# Side-chain recognition between a minibinder and 5-formyltetrahydrofolate cyclo-ligase

The target is 5-formyltetrahydrofolate cyclo-ligase from Chlamydiota.

Target sequence: MTYTKNKIRKEFIKIRNEIPFTRRAIAEKKAFKKIYSLNFSKILSFAPKTKEINIWNLNKKLAFENKLYLPKTVANELQIYEITDLDTQLIKGKFNILEPDPSKCKKADSIDISCVLVPAIVFDKNNNRLGYGRGFYDRFLKDLTCPILGIGFLEQLSKNMLPIEKHDIKLNHLLLF

Starting binder sequence: MNEVIELHYLMFKEMLEGVDDKKIKKEFKDAFNEVIKEVMKEITPDMSDDEIEDLIYSKLKNNPVLKDFYDSMA

A model of the two together, with the target as the first chain:
Amino acid sequence: MTYTKNKIRKEFIKIRNEIPFTRRAIAEKKAFKKIYSLNFSKILSFAPKTKEINIWNLNKKLAFENKLYLPKTVANELQIYEITDLDTQLIKGKFNILEPDPSKCKKADSIDISCVLVPAIVFDKNNNRLGYGRGFYDRFLKDLTCPILGIGFLEQLSKNMLPIEKHDIKLNHLLLF
Amino acid sequence: MNEVIELHYLMFKEMLEGVDDKKIKKEFKDAFNEVIKEVMKEITPDMSDDEIEDLIYSKLKNNPVLKDFYDSMA
Repeated sequence: MTYTKNKIRKEFIKIRNEIPFTRRAIAEKKAFKKIYSLNFSKILSFAPKTKEINIWNLNKKLAFENKLYLPKTVANELQIYEITDLDTQLIKGKFNILEPDPSKCKKADSIDISCVLVPAIVFDKNNNRLGYGRGFYDRFLKDLTCPILGIGFLEQLSKNMLPIEKHDIKLNHLLLF
Repeated sequence: MNEVIELHYLMFKEMLEGVDDKKIKKEFKDAFNEVIKEVMKEITPDMSDDEIEDLIYSKLKNNPVLKDFYDSMA
């Protein structure tokens, strides 16, 4: 199982890396419009890594409206934080990866979240996903009852069913652009 | 190259593209290459993909230069 998952991860990392800039820009504008139109009140979003679909403009608007929560990895778990100001409440590491600064923002409880946006390397038509393989989202999401939405590019949809293990979380919906 | 090693090399290269400072980028490349050399010396034909991945993670999290990369694989 792990060998097959890693082979698929390699394939789709390359596919995602090759998406042209203009295609990305169109998809990212569509993602903003669609996700914002869903009108959830407390959204656990994500801080896009370099090649992930860039939803920072959405995150900025959600933060201004007091709707934004972002995750931080702490001791192999995800913790979530309420973010109201992207300029002052995030830490940028040496890899330019942004995450909440616990000294400047409030830790939140997952029970307060009305919707989760989840990135991945790849999705399938049965609402499964493969991430980087450390299981952070799978462990965090297992007890949540709110909508869990996979967010990515259309190119990240696998034609084939993903190999799925017992502990892998199935998403409620995919929003691919 | 081993599939697990190739995957983590691709993940590292993807994140390294976000680094603007050339001196820092070189420091990260040198550190990661050293970790991979150590891993390649220690792996055996009998090791599973999970065992190889655990070895990589142990080297990454214990390297002060690469700790941010290790933490970013959420």

All structures and binding effects described here come from computation, not experiment.

## The first helix and the target's loops

Round 1 makes F12L and M15E in the binder's first helix. Both original residues rest against target F95, and M15 also meets target K49 and I97. Predicted affinity falls sharply. L12 still touches F95, while E15 forms a salt bridge with K49 and keeps F95 but loses I97. The ion pair probably cannot repay the cost of placing a charge among nonpolar groups, although F12L may share the blame.

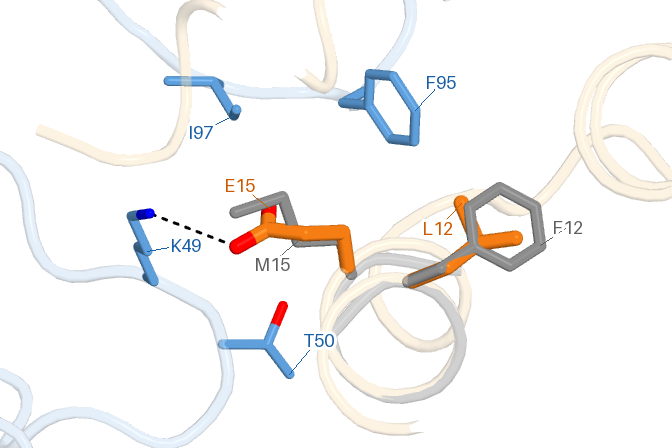
M15E and F12L near target K49, F95 and I97, with old side chains gray, new ones orange and target residues blue. Dashes in these pictures mark polar contacts in a single prediction; the description keeps to bonds found in a majority of the models.

Round 2 tries E17S, V19Y and S72A on the starting design, where E17 pairs with target K51, V19 touches target F95 and S72 hydrogen-bonds through its backbone to target K49. The variant is a poorer predicted binder. Y19 spreads across target K94, F95 and N96 and bonds to the K94 backbone, but binder D68 loses its own bond there. S17 and A72 only graze the target, so the lost polar interactions may outweigh the tyrosine's added surface.

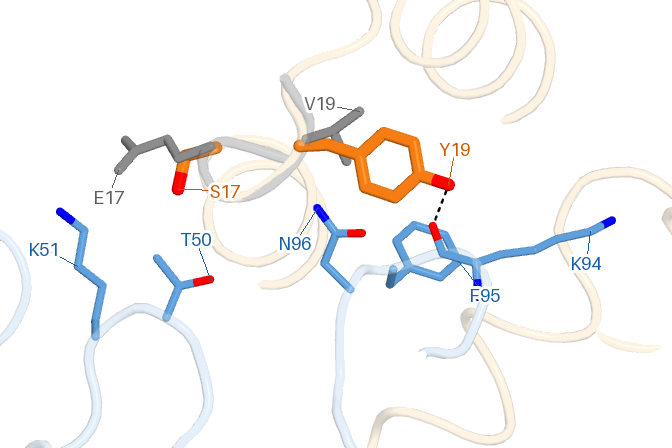
V19Y and E17S beside target K51, K94, F95 and N96.

Round 3 combines L16I, G18S and A74S. L16 only brushes target F95, the G18 backbone bonds to target N96, and A74 lies against target F136. These mutations are expected to reduce affinity. Yet I16 settles against F95, S18 adds a bond to its backbone and S74 adds one to target K49. Only binder D49's contact with target T2 disappears, so the contacts do not readily explain the result.

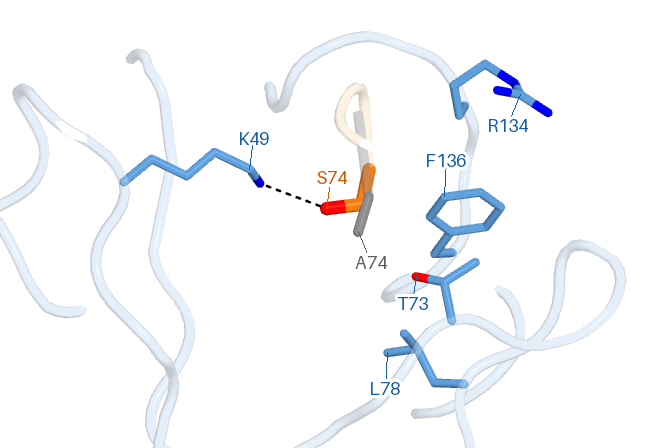
A74S among target K49, R134 and F136.

Round 4 introduces F12D, E14D and E17L. F12 touches target F95 and E17 pairs with target K51, while E14 forms a salt bridge with target R16, bonds to target Y132 and leans on K51. This is a far poorer predicted binder. It has no reliable modelled placement, so new contacts cannot be read. Charging a nonpolar contact, shortening one acid and removing another could each contribute.

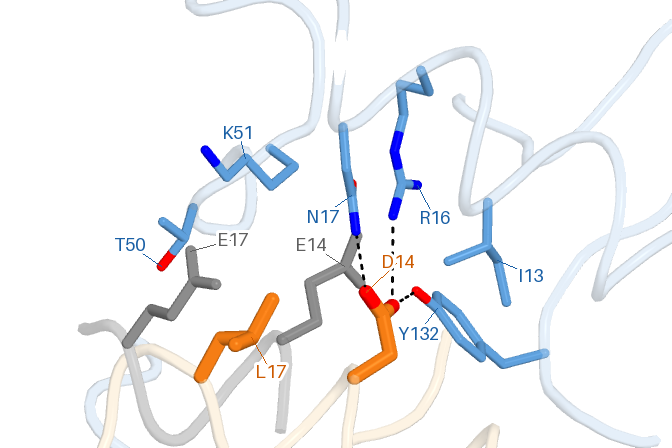
E14D and E17L with target R16, K51 and Y132.

## Around target F95 and R134

Round 5 brings L16Y, Y57E and D68G. L16 lies at the edge of target F95, Y57 in the third helix rests on target R134, and D68 in the fourth touches F95 and bonds to the target K94 backbone. Predicted affinity falls. Y16 and E57 find no lasting partner and G68 hardly reaches F95. Binder E53 picks up a salt bridge with R134, apparently too little to offset the packing lost here and along the first helix.

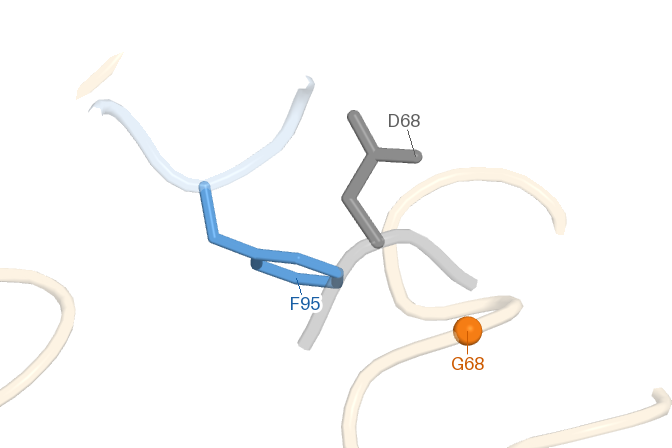
D68G near target F95, with the old binder laid onto the new pose.

Round 6 pairs F28G with Y70Q. F28, in the second helix, covers target K94 and F95, and Y70 holds target R134 through packing and hydrogen bonds. Predicted affinity is essentially unchanged, and the mutations are not kept. G28 loses touch with the target and Q70 only skims it, but binder L16 now meets F95 and binder D71 engages target T73. These gains may compensate for the missing rings.

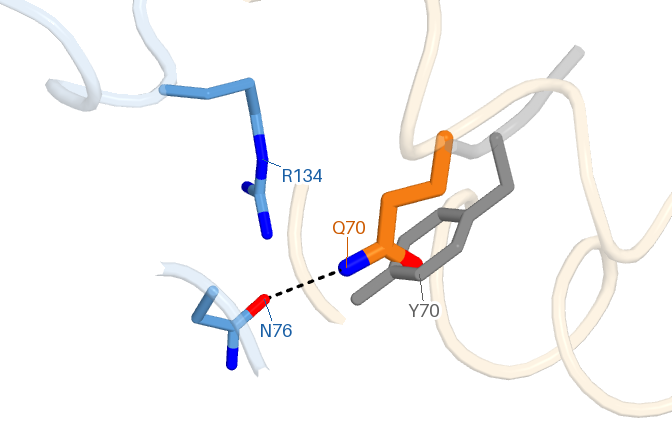
Y70Q beside target N76 and R134.

## The first helix and the target's N-terminal helix

Round 7 makes E6N and E17W, replacing glutamates that form salt bridges with target K10 and K51, respectively. The pair is expected to reduce affinity greatly, and no dependable bound arrangement emerges. Charge pairing with these lysines plausibly helps position the helix, though the bulk of tryptophan could also interfere.

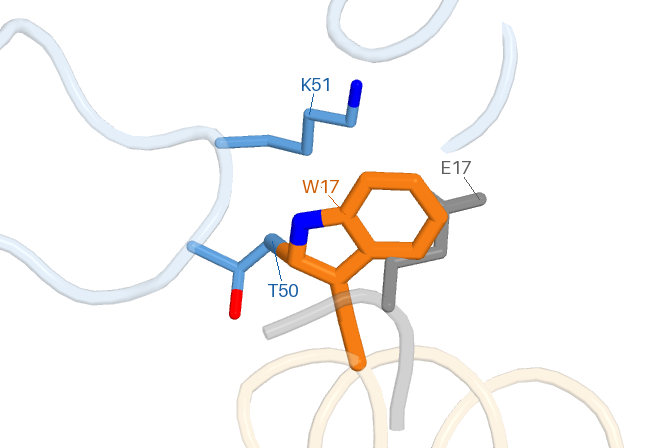
E17W with target T50 and K51.

Round 8 tests V4E, V19I and E53D. V4 scarcely reaches target N6, V19 sits against target F95, and E53 has no regular partner on the target. The result is a poorer predicted binder. E4 bonds to N6, I19 keeps F95 and D53 pairs with target R134. However, binder F12 leaves F95, and the backbone-mediated bonds from binder D68 to target K94 and binder Y70 to R134 vanish. The new interactions may come at the expense of better ones.

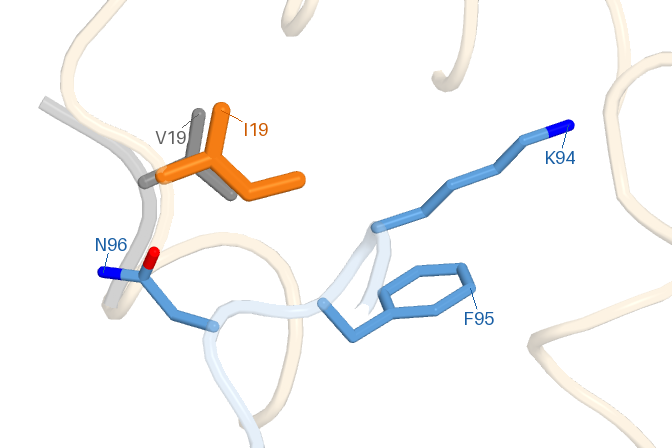
V19I beside target K94, F95 and N96.

## The binder residues facing R134

Round 9 applies D30K, Y57F and M73L. D30 makes no lasting target contact, whereas Y57 and M73 both lie against target R134. Predicted affinity holds about level, and the starting sequence remains the best design so far. K30 stays out of contact, F57 keeps R134, and L73 touches both R134 and target Y132. The conservative replacements seem to preserve the packing around the arginine.

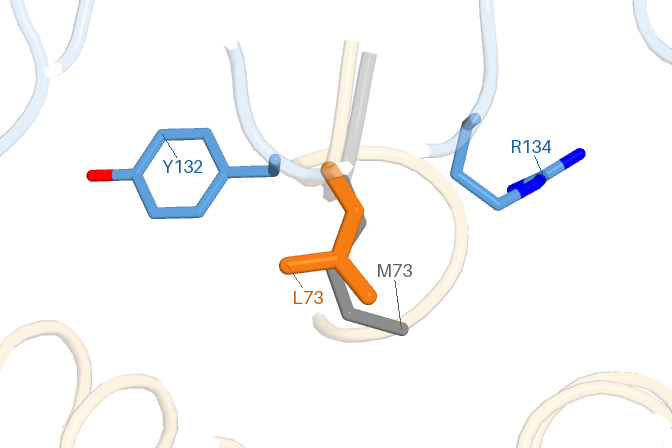
M73L next to target Y132 and R134.

Round 10 combines Y57F with L16H and F69Y. Y57 rests on target R134, while F69 presses against target F95 and L16 only skirts it. Predicted affinity drops. Each new residue keeps its predecessor's contacts, but the backbone-mediated bonds of binder D68 and Y70 are again lost, despite new bonds to target N76 and T73. Since Y57F is tolerated in round 9, added polarity near F95 is the likelier cause.

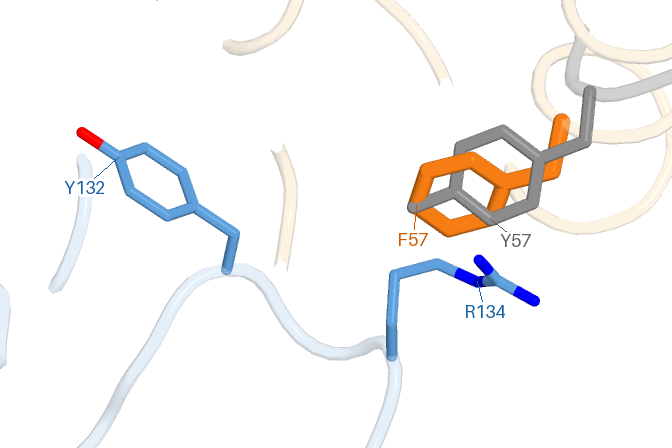
Y57F next to target Y132 and R134.

## The target loop from G93 to I97

Round 11 makes F28I and D68E. F28 lies against target K94 and F95, and D68 touches F95 while bonding to the K94 backbone. Predicted affinity rises, and this becomes the best design so far, with both mutations carried forward. I28 retains the ring's partners. E68, longer by a methylene, bonds to the backbones of both K94 and F95 and reaches target G93. Binder I24 and E27 also engage K94, by packing and a salt bridge respectively. A smaller hydrophobe and a longer acid probably seat this loop better, though their effects are not separated.

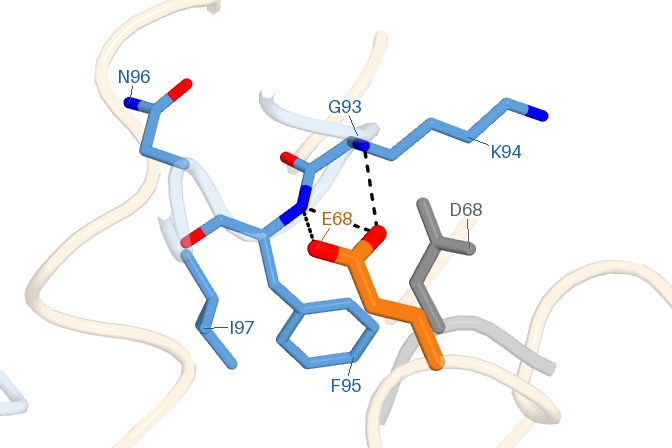
D68E along target G93, K94 and F95.

Round 12 adds M11W, V65Y and F69M to that design. M11 fits against target I13 and Y132, V65 lightly brushes target K94 and F95, and F69 meets F95. The variant is a much poorer predicted binder. W11 keeps Y132 but loses I13, and M69 stays on F95. Y65 lies on K94, which loses its contacts with binder I24 and E27. The large new rings may disturb an already close fit.

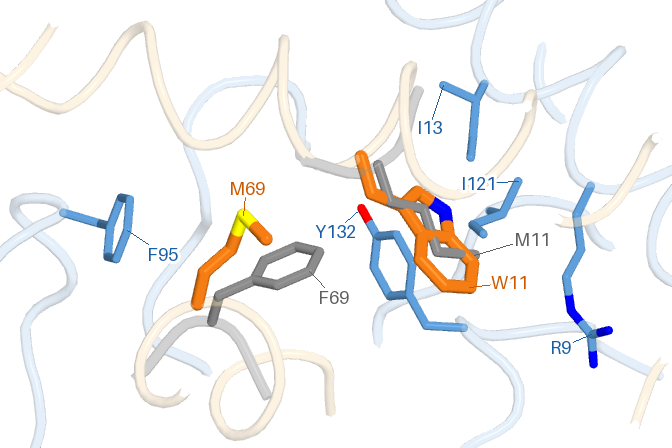
M11W and F69M among target I13, F95 and Y132.

Round 13 shortens two acids through E53D and E68D. In the best design so far, E53 just grazes target N6, while E68 touches target G93 and F95 and bonds to the target backbone at K94 and F95. Predicted affinity falls steeply. D68 retains only the K94 bond. Binder D53 and D54 pair with target R134, but binder Y70 loses its backbone bond to it and binder M11 leaves target I13. Extra salt bridges to R134 appear to be a poor exchange for these contacts.

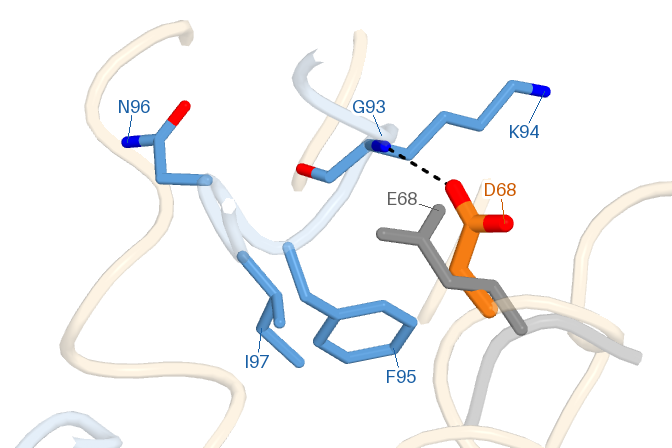
E68D beside target G93, K94 and F95.

Round 14 makes the same E68D reversal at that loop, now with Y57F at the ring resting on target R134. This combination is expected to reduce affinity, though less severely. F57 keeps R134, and D68 again holds only the target K94 backbone. Neither round isolates E68D, but together they suggest that glutamate's reach matters. E68 stays.

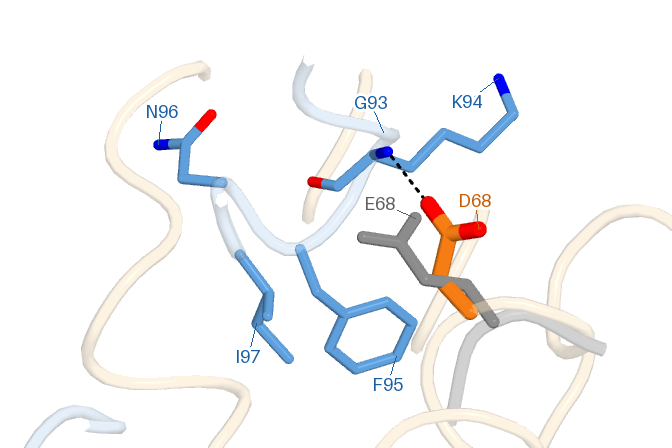
E68D against the target loop from G93 to I97.

## From target Y132 to the N-terminal rim

Round 15 introduces M15F, D71N and M73L. In the best design so far, M15 touches target K49, F95 and Y132, D71 lies on target T73 and bonds to it through its own backbone, and M73 meets target Y132 and R134. The mutations are expected to enhance affinity, and all three are kept. F15 retains methionine's partners and adds target T50 and I97, while N71 and L73 reproduce the earlier contacts. Fuller packing by the ring is the likeliest explanation, consistent with the poor showing of glutamate here in round 1, but M15F is never tested alone.

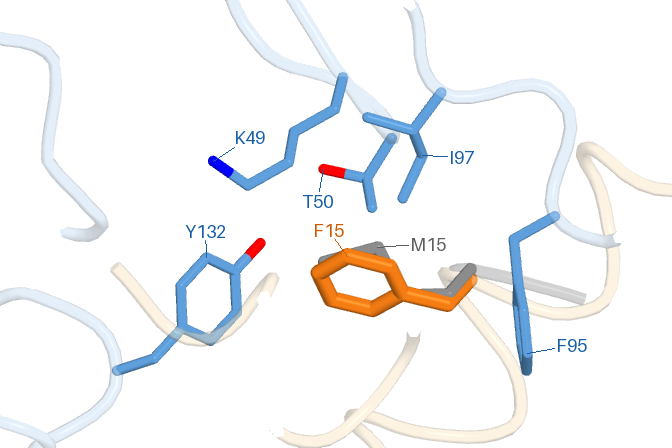
M15F among target K49, T50, F95, I97 and Y132.

Round 16 tries D49E and F69L on this new background. D49 makes only glancing contact with target T2 and Y3, and F69 rests on target F95. Predicted affinity falls, so neither is kept. E49 bonds to target N6 and L69 still touches F95, but binder F12 leaves F95, binder E14 leaves target K51 and binder Y70 loses its backbone bond to target R134. Phenylalanine may fit position 69 better than leucine, methionine or tyrosine, although each comes with other mutations.

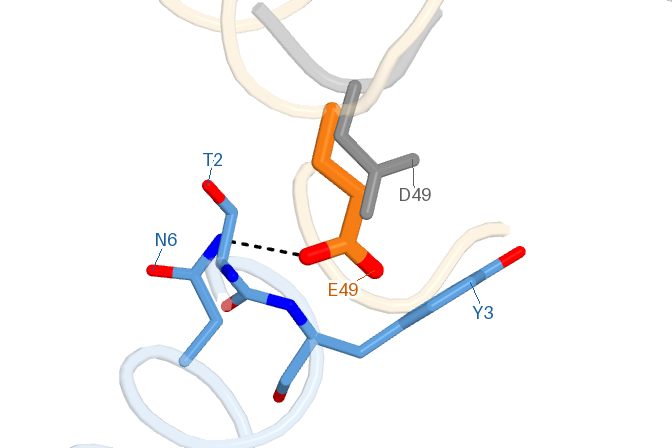
D49E near target T2, Y3 and N6.

## The assembled interface

The best design overall comes from round 15. It carries M15F, F28I, D68E, D71N and M73L, and is a far better predicted binder than the start, with a confidently modelled interface.

Final binder sequence: MNEVIELHYLMFKEFLEGVDDKKIKKEIKDAFNEVIKEVMKEITPDMSDDEIEDLIYSKLKNNPVLKEFYNSLA

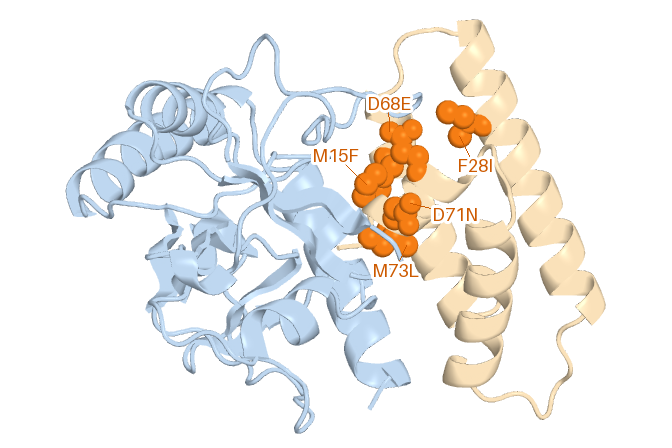
The whole final complex, with the target pale blue, the binder pale orange and side chains that differ from the start as orange spheres.

The predictions favor a nonpolar enclosure for target F95, built from binder F12, F15, V19, I28 and F69, with the ring at 15 extending to target T50, I97 and Y132. Beside it, they favor glutamate at binder position 68, long enough to bond to the target backbone at both K94 and F95.

Along the binder's first helix, the favored design sets L7, L10 and M11 against the target's N-terminal helix and keeps glutamates opposite basic target residues: E3 and E6 for K10, E14 for R16 and E17 for K51. Target R134 is met by an aromatic ring at binder position 57, methionine or leucine at 73, and Y70, whose loss seems open to compensation.

As far as combined mutations can show, the predictions disfavor charge or added polarity in the F95 enclosure, removing or shortening the interface glutamates, and large rings at binder positions 11 and 65. They also give little reward to new hydrogen bonds or salt bridges that arrive at the cost of established packing and backbone bonds.